Editing a minibinder against a bacterial DUF523 domain-containing protein

The target is a bacterial DUF523 domain-containing protein with this sequence: MKILVSKCLLGENCRYCGDNCKNERVLALKARYTLVGVCPEQDGGLPTPRQPAERLGEKVIARDGRDVTREYEAGAQAALATALREGAAFAVLKAKSPSCGKGVIYDGSFTGAKVSGNGVTAQLLLDNGIPVYTEDEIENI

The starting binder, the first parent sequence, is: QPPSPETKRRVIRVLRRLLAQLRRLLRKFRANPGDPEARRDAVDRLEAAAFLFEVIRADFDDIDDPEYRRLKREIRRLIRRFRRLIRRQ

All structures and binding effects described here are computed, not measured.

Does predicted binding rise after D59Q? No, it falls sharply. Asp59, on the binder's second helix, lies against target Arg85 and forms a salt bridge with it. Glutamine is longer and uncharged, and the mutant cannot be placed reliably on the target. The lost charge, the added length or both may be responsible.

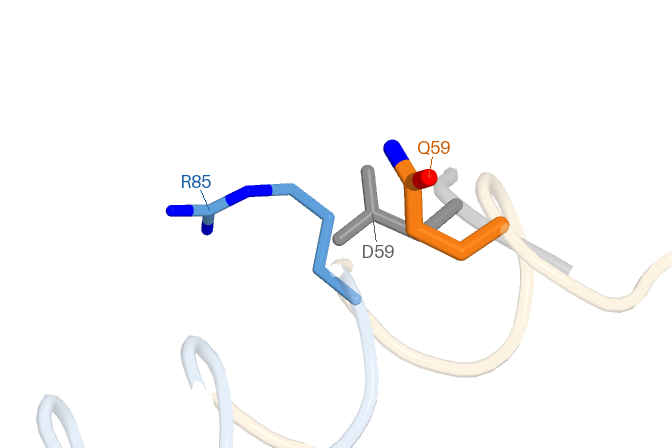
D59Q beside target Arg85, with the old side chain gray, the new one orange and the target's residues blue. The close-ups each come from a single predicted structure, whose polar contacts are dashed; a bond that most other predictions lack is treated as absent in the text.

Relative to the parent sequence, is the R10V mutant predicted to bind more tightly or more loosely? Far more loosely. Arg10, on the binder's first helix, hydrogen-bonds to the backbone of target Ala88 and Ala89 and rests against target Ile130. Valine's short side chain cannot donate hydrogen bonds, which may be why no dependable bound arrangement emerges.

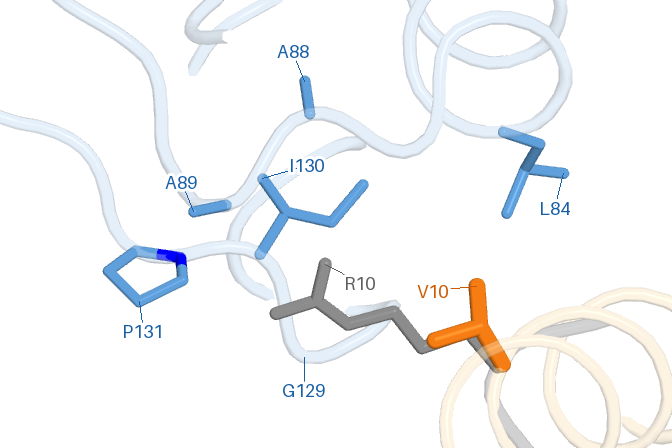
R10V laid onto the earlier design's pose, near target Ala88, Ala89 and Ile130.

What does R17M do to modelled binding? It impairs it. Arg17, on the binder's first helix, touches target Asp127 and Asn128 and makes a salt bridge with the aspartate. Methionine leans on target Leu124 instead. A hydrophobic contact seems a poor exchange for a polar interaction at this end of the target helix.

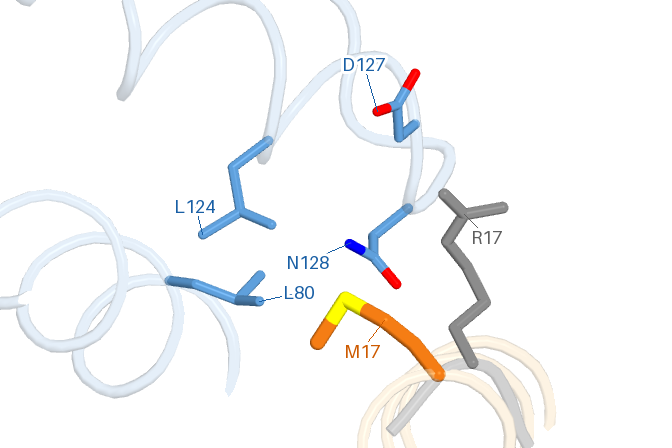
R17M with target Leu124, Asp127 and Asn128.

Is binding expected to rise after D59T? No, it drops steeply. Threonine is close to aspartate in size, but it is neutral and branched and cannot keep the salt bridge to target Arg85. The mutant's position on the target becomes uncertain, suggesting that being small and polar is not enough here.

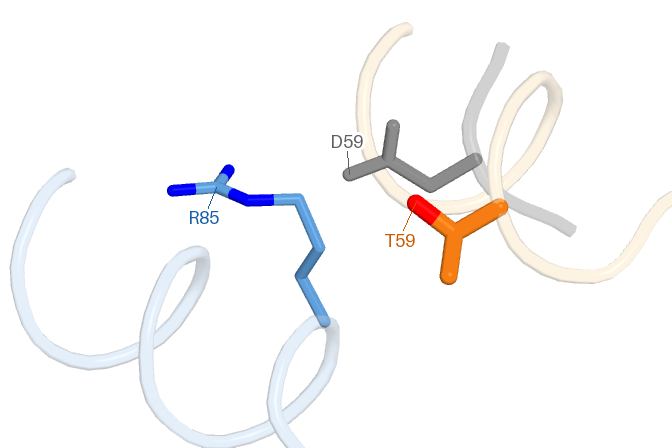
D59T next to target Arg85.

Is the R13N mutant a tighter or a looser predicted binder than the parent sequence? Neither; the two are about level. Arg13, on the binder's first helix, hydrogen-bonds to the backbone of target Asp127 and touches target Asn128. Asparagine makes no lasting contact, and binder Arg10 also loses its hydrogen bond to target Ala89. These interactions appear dispensable, but with nothing gained, the binder keeps Arg13.

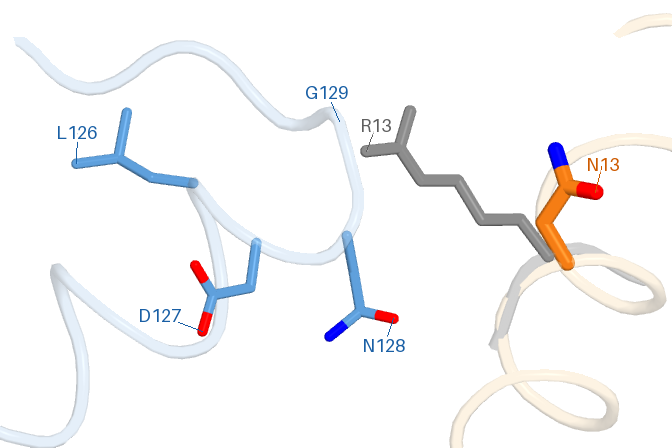
R13N near target Asp127 and Asn128.

How does R10Y affect computed binding? It impairs it severely. Tyrosine is large and can donate a hydrogen bond, yet the mutant finds no convincing fit. A rigid ring with a hydroxyl probably cannot copy the way arginine's flexible chain and broad guanidinium group reach the backbone of target Ala88 and Ala89.

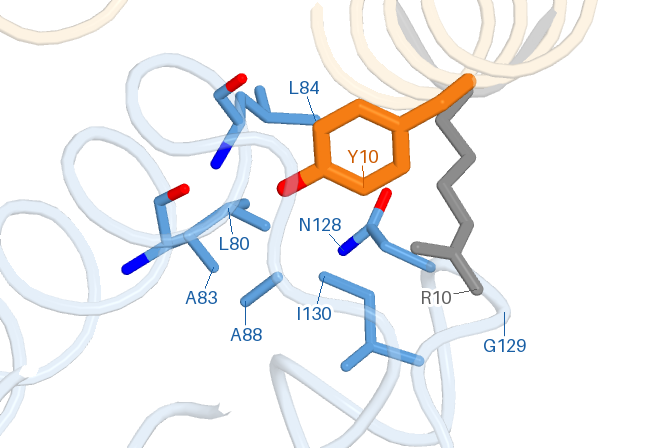
R10Y laid onto the earlier design's pose, among target Leu84, Ala88 and Ile130.

Does predicted affinity rise after R10N? No, it falls a long way. Asparagine carries a hydrogen-bond donor, but on a much shorter, neutral side chain, and the complex is again poorly defined. Holding the target backbone at Ala88 and Ala89 likely takes arginine's reach, and perhaps its charge, as well as polarity.

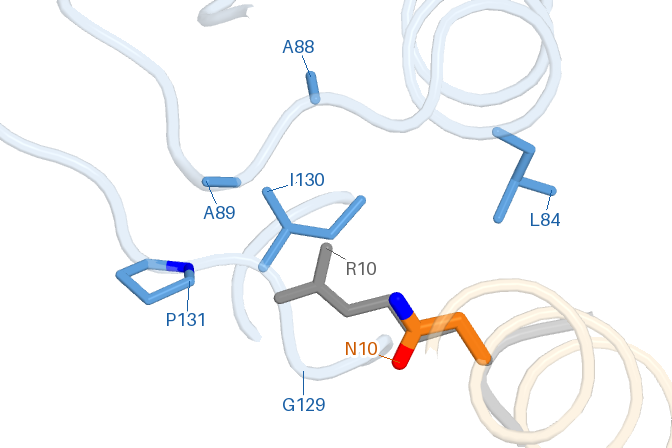
R10N with target Ala88, Ala89 and Ile130.

Compared with the parent sequence, is the F60N mutant modelled as tighter or looser? Much looser. Phe60, in the loop after the binder's second helix, sits against target Leu84. With asparagine there, no trustworthy placement is found. A small polar amide presumably cannot cover the leucine as a hydrophobic ring does.

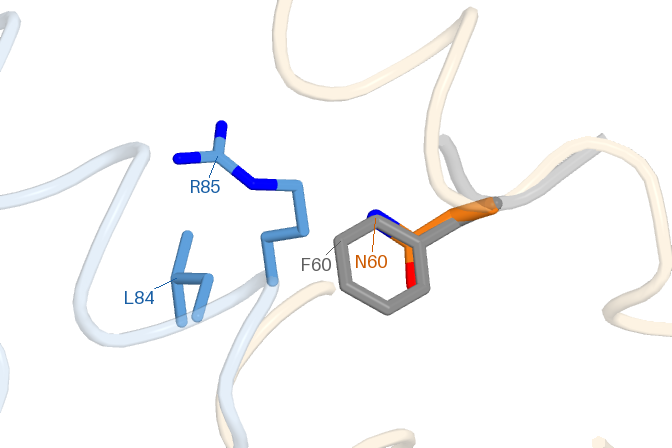
F60N laid onto the earlier design's pose, beside target Leu84 and Arg85.

What does D59E do to predicted binding? It weakens it greatly. Glutamate keeps the negative charge that pairs with target Arg85 and adds only a methylene group, yet this mutant also lacks a reliable bound structure. Taken with glutamine and threonine, it suggests that binder position 59 needs aspartate's particular combination of charge and short length.

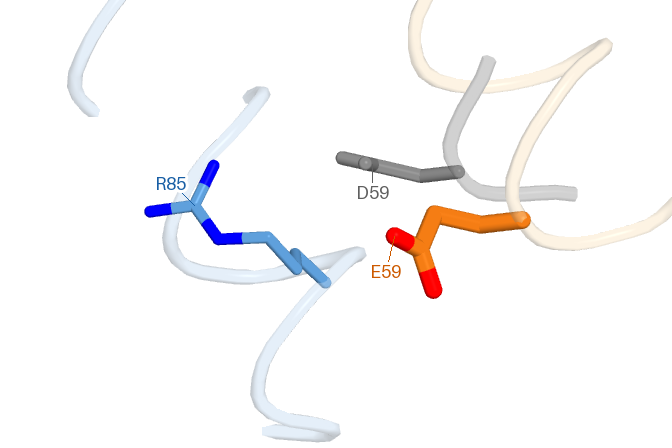
D59E alongside target Arg85.

Does computed binding rise after E6R? Yes, it rises greatly. Glu6, on the binder's first helix, has no persistent contact with the target, whereas arginine reaches target Ala89. Binder Leu52 and Val55 meanwhile lose touch with target Ala81. A long, positive side chain plausibly suits the backbone carbonyls of the target loop better than a carboxylate does, although the new contact alone hardly explains so large a gain. E6R is carried forward into the parent sequence.

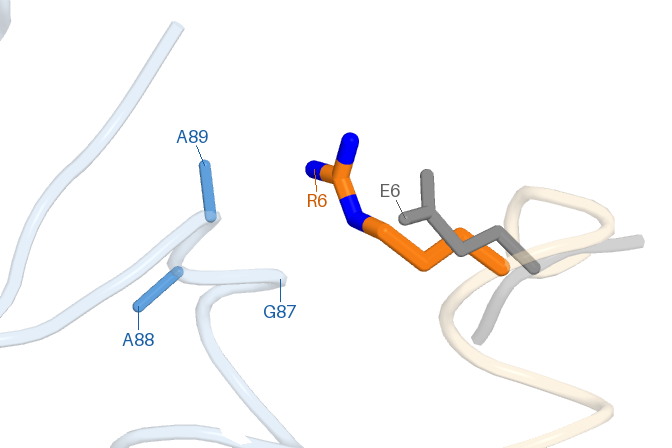
E6R with target Gly87, Ala88 and Ala89.

Relative to this new parent sequence, is the D44N mutant expected to be tighter or looser? Looser. Asp44, on the binder's second helix, lies against target Arg70 and forms a salt bridge with it. Asparagine has nearly the same shape and still touches the arginine, but the salt bridge is gone. This close comparison points to the charge as the useful feature.

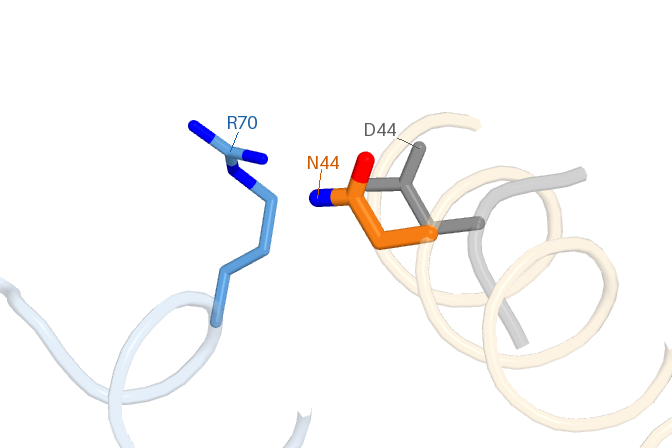
D44N beside target Arg70.

What effect does V14A have on modelled binding? It reduces it. Val14, on the binder's first helix, nestles among target Leu80, Leu84 and Asn128, while alanine only grazes the last two. Elsewhere, binder Asp59 loses its salt bridge to target Arg85, and binder Phe60 comes into contact with that arginine. Thinner packing, this rearrangement or both could account for the decline in this parent sequence.

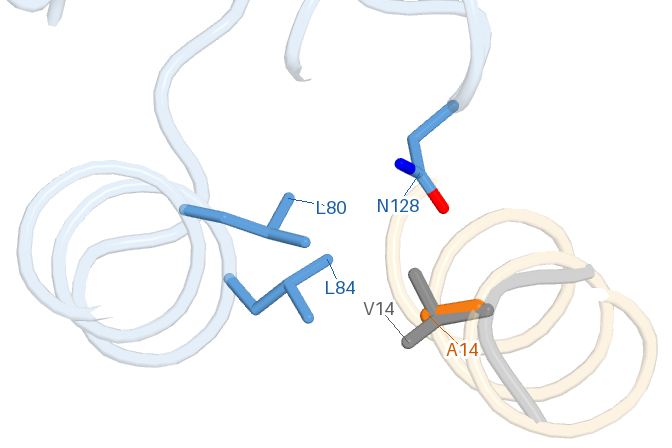
V14A among target Leu80, Leu84 and Asn128.

Does predicted binding rise after R17N? Yes, it rises. Binder Arg17 touches target Asp127 and pairs with its charge. Asparagine gives up that salt bridge and hydrogen-bonds to the backbone of target Asp127 and to target Asn128. Since methionine fared worse than arginine, the site seems to reward well-placed polar contacts, which a short amide can supply without a charge. R17N joins E6R in the parent sequence.

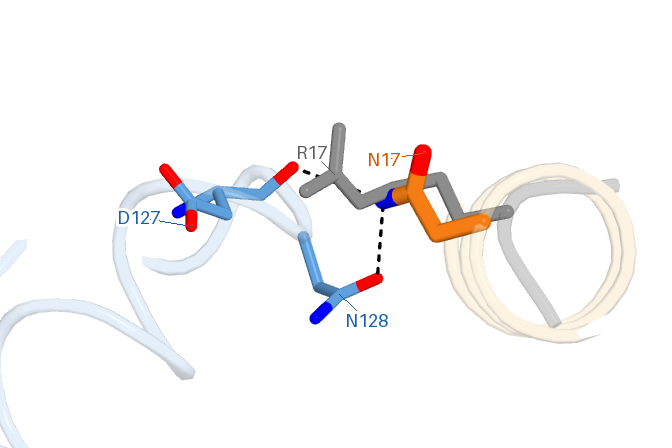
R17N with target Asp127 and Asn128.

Is the F60Y mutant predicted to bind more tightly or more loosely than the updated parent sequence? Far more loosely. The edit only adds a hydroxyl to the binder ring that meets target Leu84, yet the binder no longer settles into a credible position. There may be no room for the hydroxyl, or no partner to repay the cost of taking it out of water.

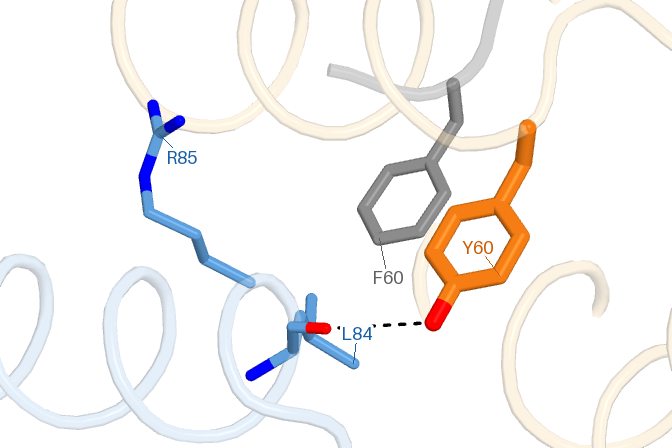
F60Y near target Leu84 and Arg85.

What does R10T do to computed affinity? It lowers it sharply. In the current parent sequence, Arg10 hydrogen-bonds to the backbone of target Ala88, Ala89 and Gly129. Threonine keeps the contact with target Ile130 and touches target Leu84, but makes none of those bonds. Binder Arg6 also loses its hydrogen bond to the backbone of target Gly87 and its contact with target Ala89, and binder Asp59 no longer lies snugly against target Arg85. The binder's Arg10 thus appears to be an anchor that also holds other contacts in place.

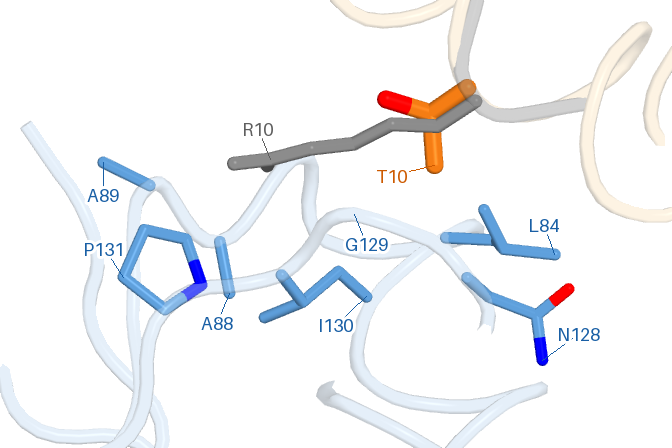
R10T with target Leu84, Ala88, Ala89, Gly129 and Ile130.

Is binding expected to rise after V14A, now that the binder carries Asn17? No, it stays about flat. As before, alanine loses target Leu80 and only brushes target Leu84 and Asn128, while target Arg85 trades its salt bridge with binder Asp59 for contact with binder Phe60. These changes do not explain why the edit now costs so little, though the hydrogen bonds of binder Asn17, a helical turn away, may compensate. The parent sequence keeps Val14.

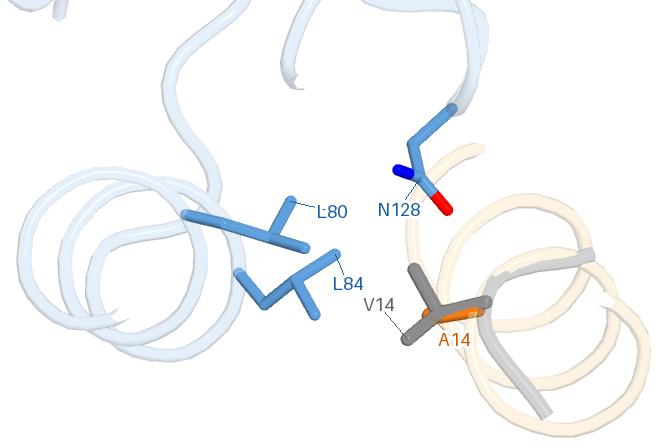
V14A in the binder carrying Asn17, with target Leu80, Leu84 and Asn128.

Against the parent sequence, is the F60V mutant a tighter or a looser modelled binder? Much looser. Valine is hydrophobic but scarcely reaches target Leu84. The interface also shifts: binder Arg6 loses its hydrogen bond to target Gly87, binder Val11 leaves target Leu84, and binder Leu52 leaves target Gln77, joining binder Val55 against target Ala81. Together with asparagine and tyrosine, this implies that the position needs both bulk and a wholly nonpolar side chain.

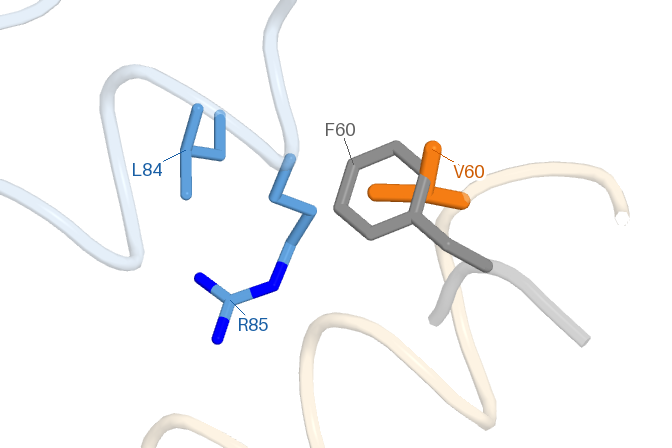
F60V beside target Leu84 and Arg85.

What does F53Y do to predicted binding? It leaves it essentially unchanged. At this position on the binder's second helix, neither phenylalanine nor tyrosine makes sustained contact with the target. That is probably why a hydroxyl that is so costly at binder position 60 is tolerated here. The edit is not carried forward.

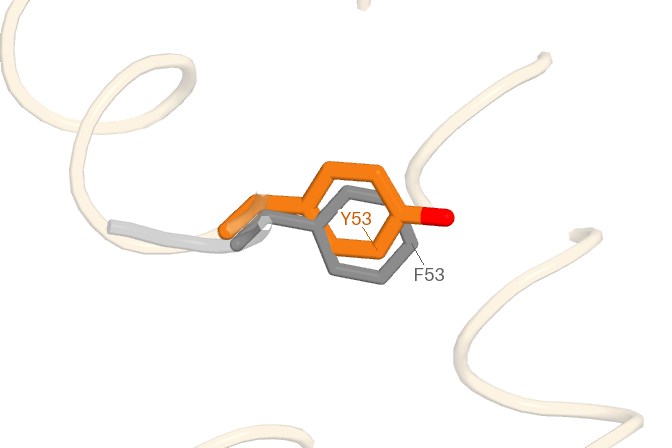
F53Y, with no target residue close enough to be drawn.

The best design overall carries E6R and R17N, has a confidently modelled interface, and is predicted to bind far better than the starting binder. Its sequence is: QPPSPRTKRRVIRVLRNLLAQLRRLLRKFRANPGDPEARRDAVDRLEAAAFLFEVIRADFDDIDDPEYRRLKREIRRLIRRFRRLIRRQ

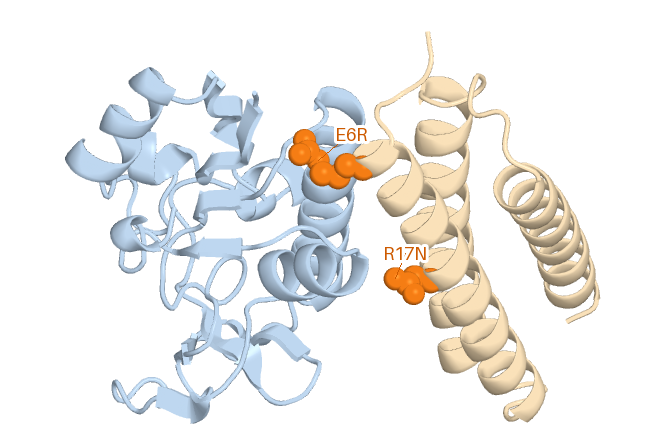
The whole final complex, with the target pale blue, the binder pale orange and the side chains changed by E6R and R17N as orange spheres.

What, then, does this target want from a binder? On the binder's first helix, the predictions favor side chains that hydrogen-bond to the target's backbone. Arg10 is central, linking the target loops at Ala88, Ala89 and Gly129, and valine, tyrosine, asparagine and threonine are all very poor substitutes. Arginine is strongly preferred to glutamate at binder position 6, where it reaches target Gly87 and Ala89. At binder position 17, facing target Asp127 and Asn128, asparagine does better than arginine and methionine does worse.

Around target Leu84, the predictions favor hydrophobic cover, supplied by binder Val11, Val14, Ile56 and Phe60. Position 60 calls for phenylalanine, with smaller or more polar replacements best avoided. Valine is the safer choice at position 14, where the cost of alanine depends on the rest of the sequence.

On the binder's second helix, the predictions favor aspartates opposite the target's arginines: Asp44 for target Arg70 and Asp59 for target Arg85. Neutral replacements are best avoided at both, as is glutamate at 59, although the level result for V14A alongside Asn17 suggests that the salt bridge is not the whole of Asp59's value. Binder Asp41 and Arg45 also pair with target Arg70 and Glu73, respectively, but their importance is untested. Binder positions 13 and 53 look more forgiving, accepting asparagine and tyrosine, respectively, with little change in predicted binding.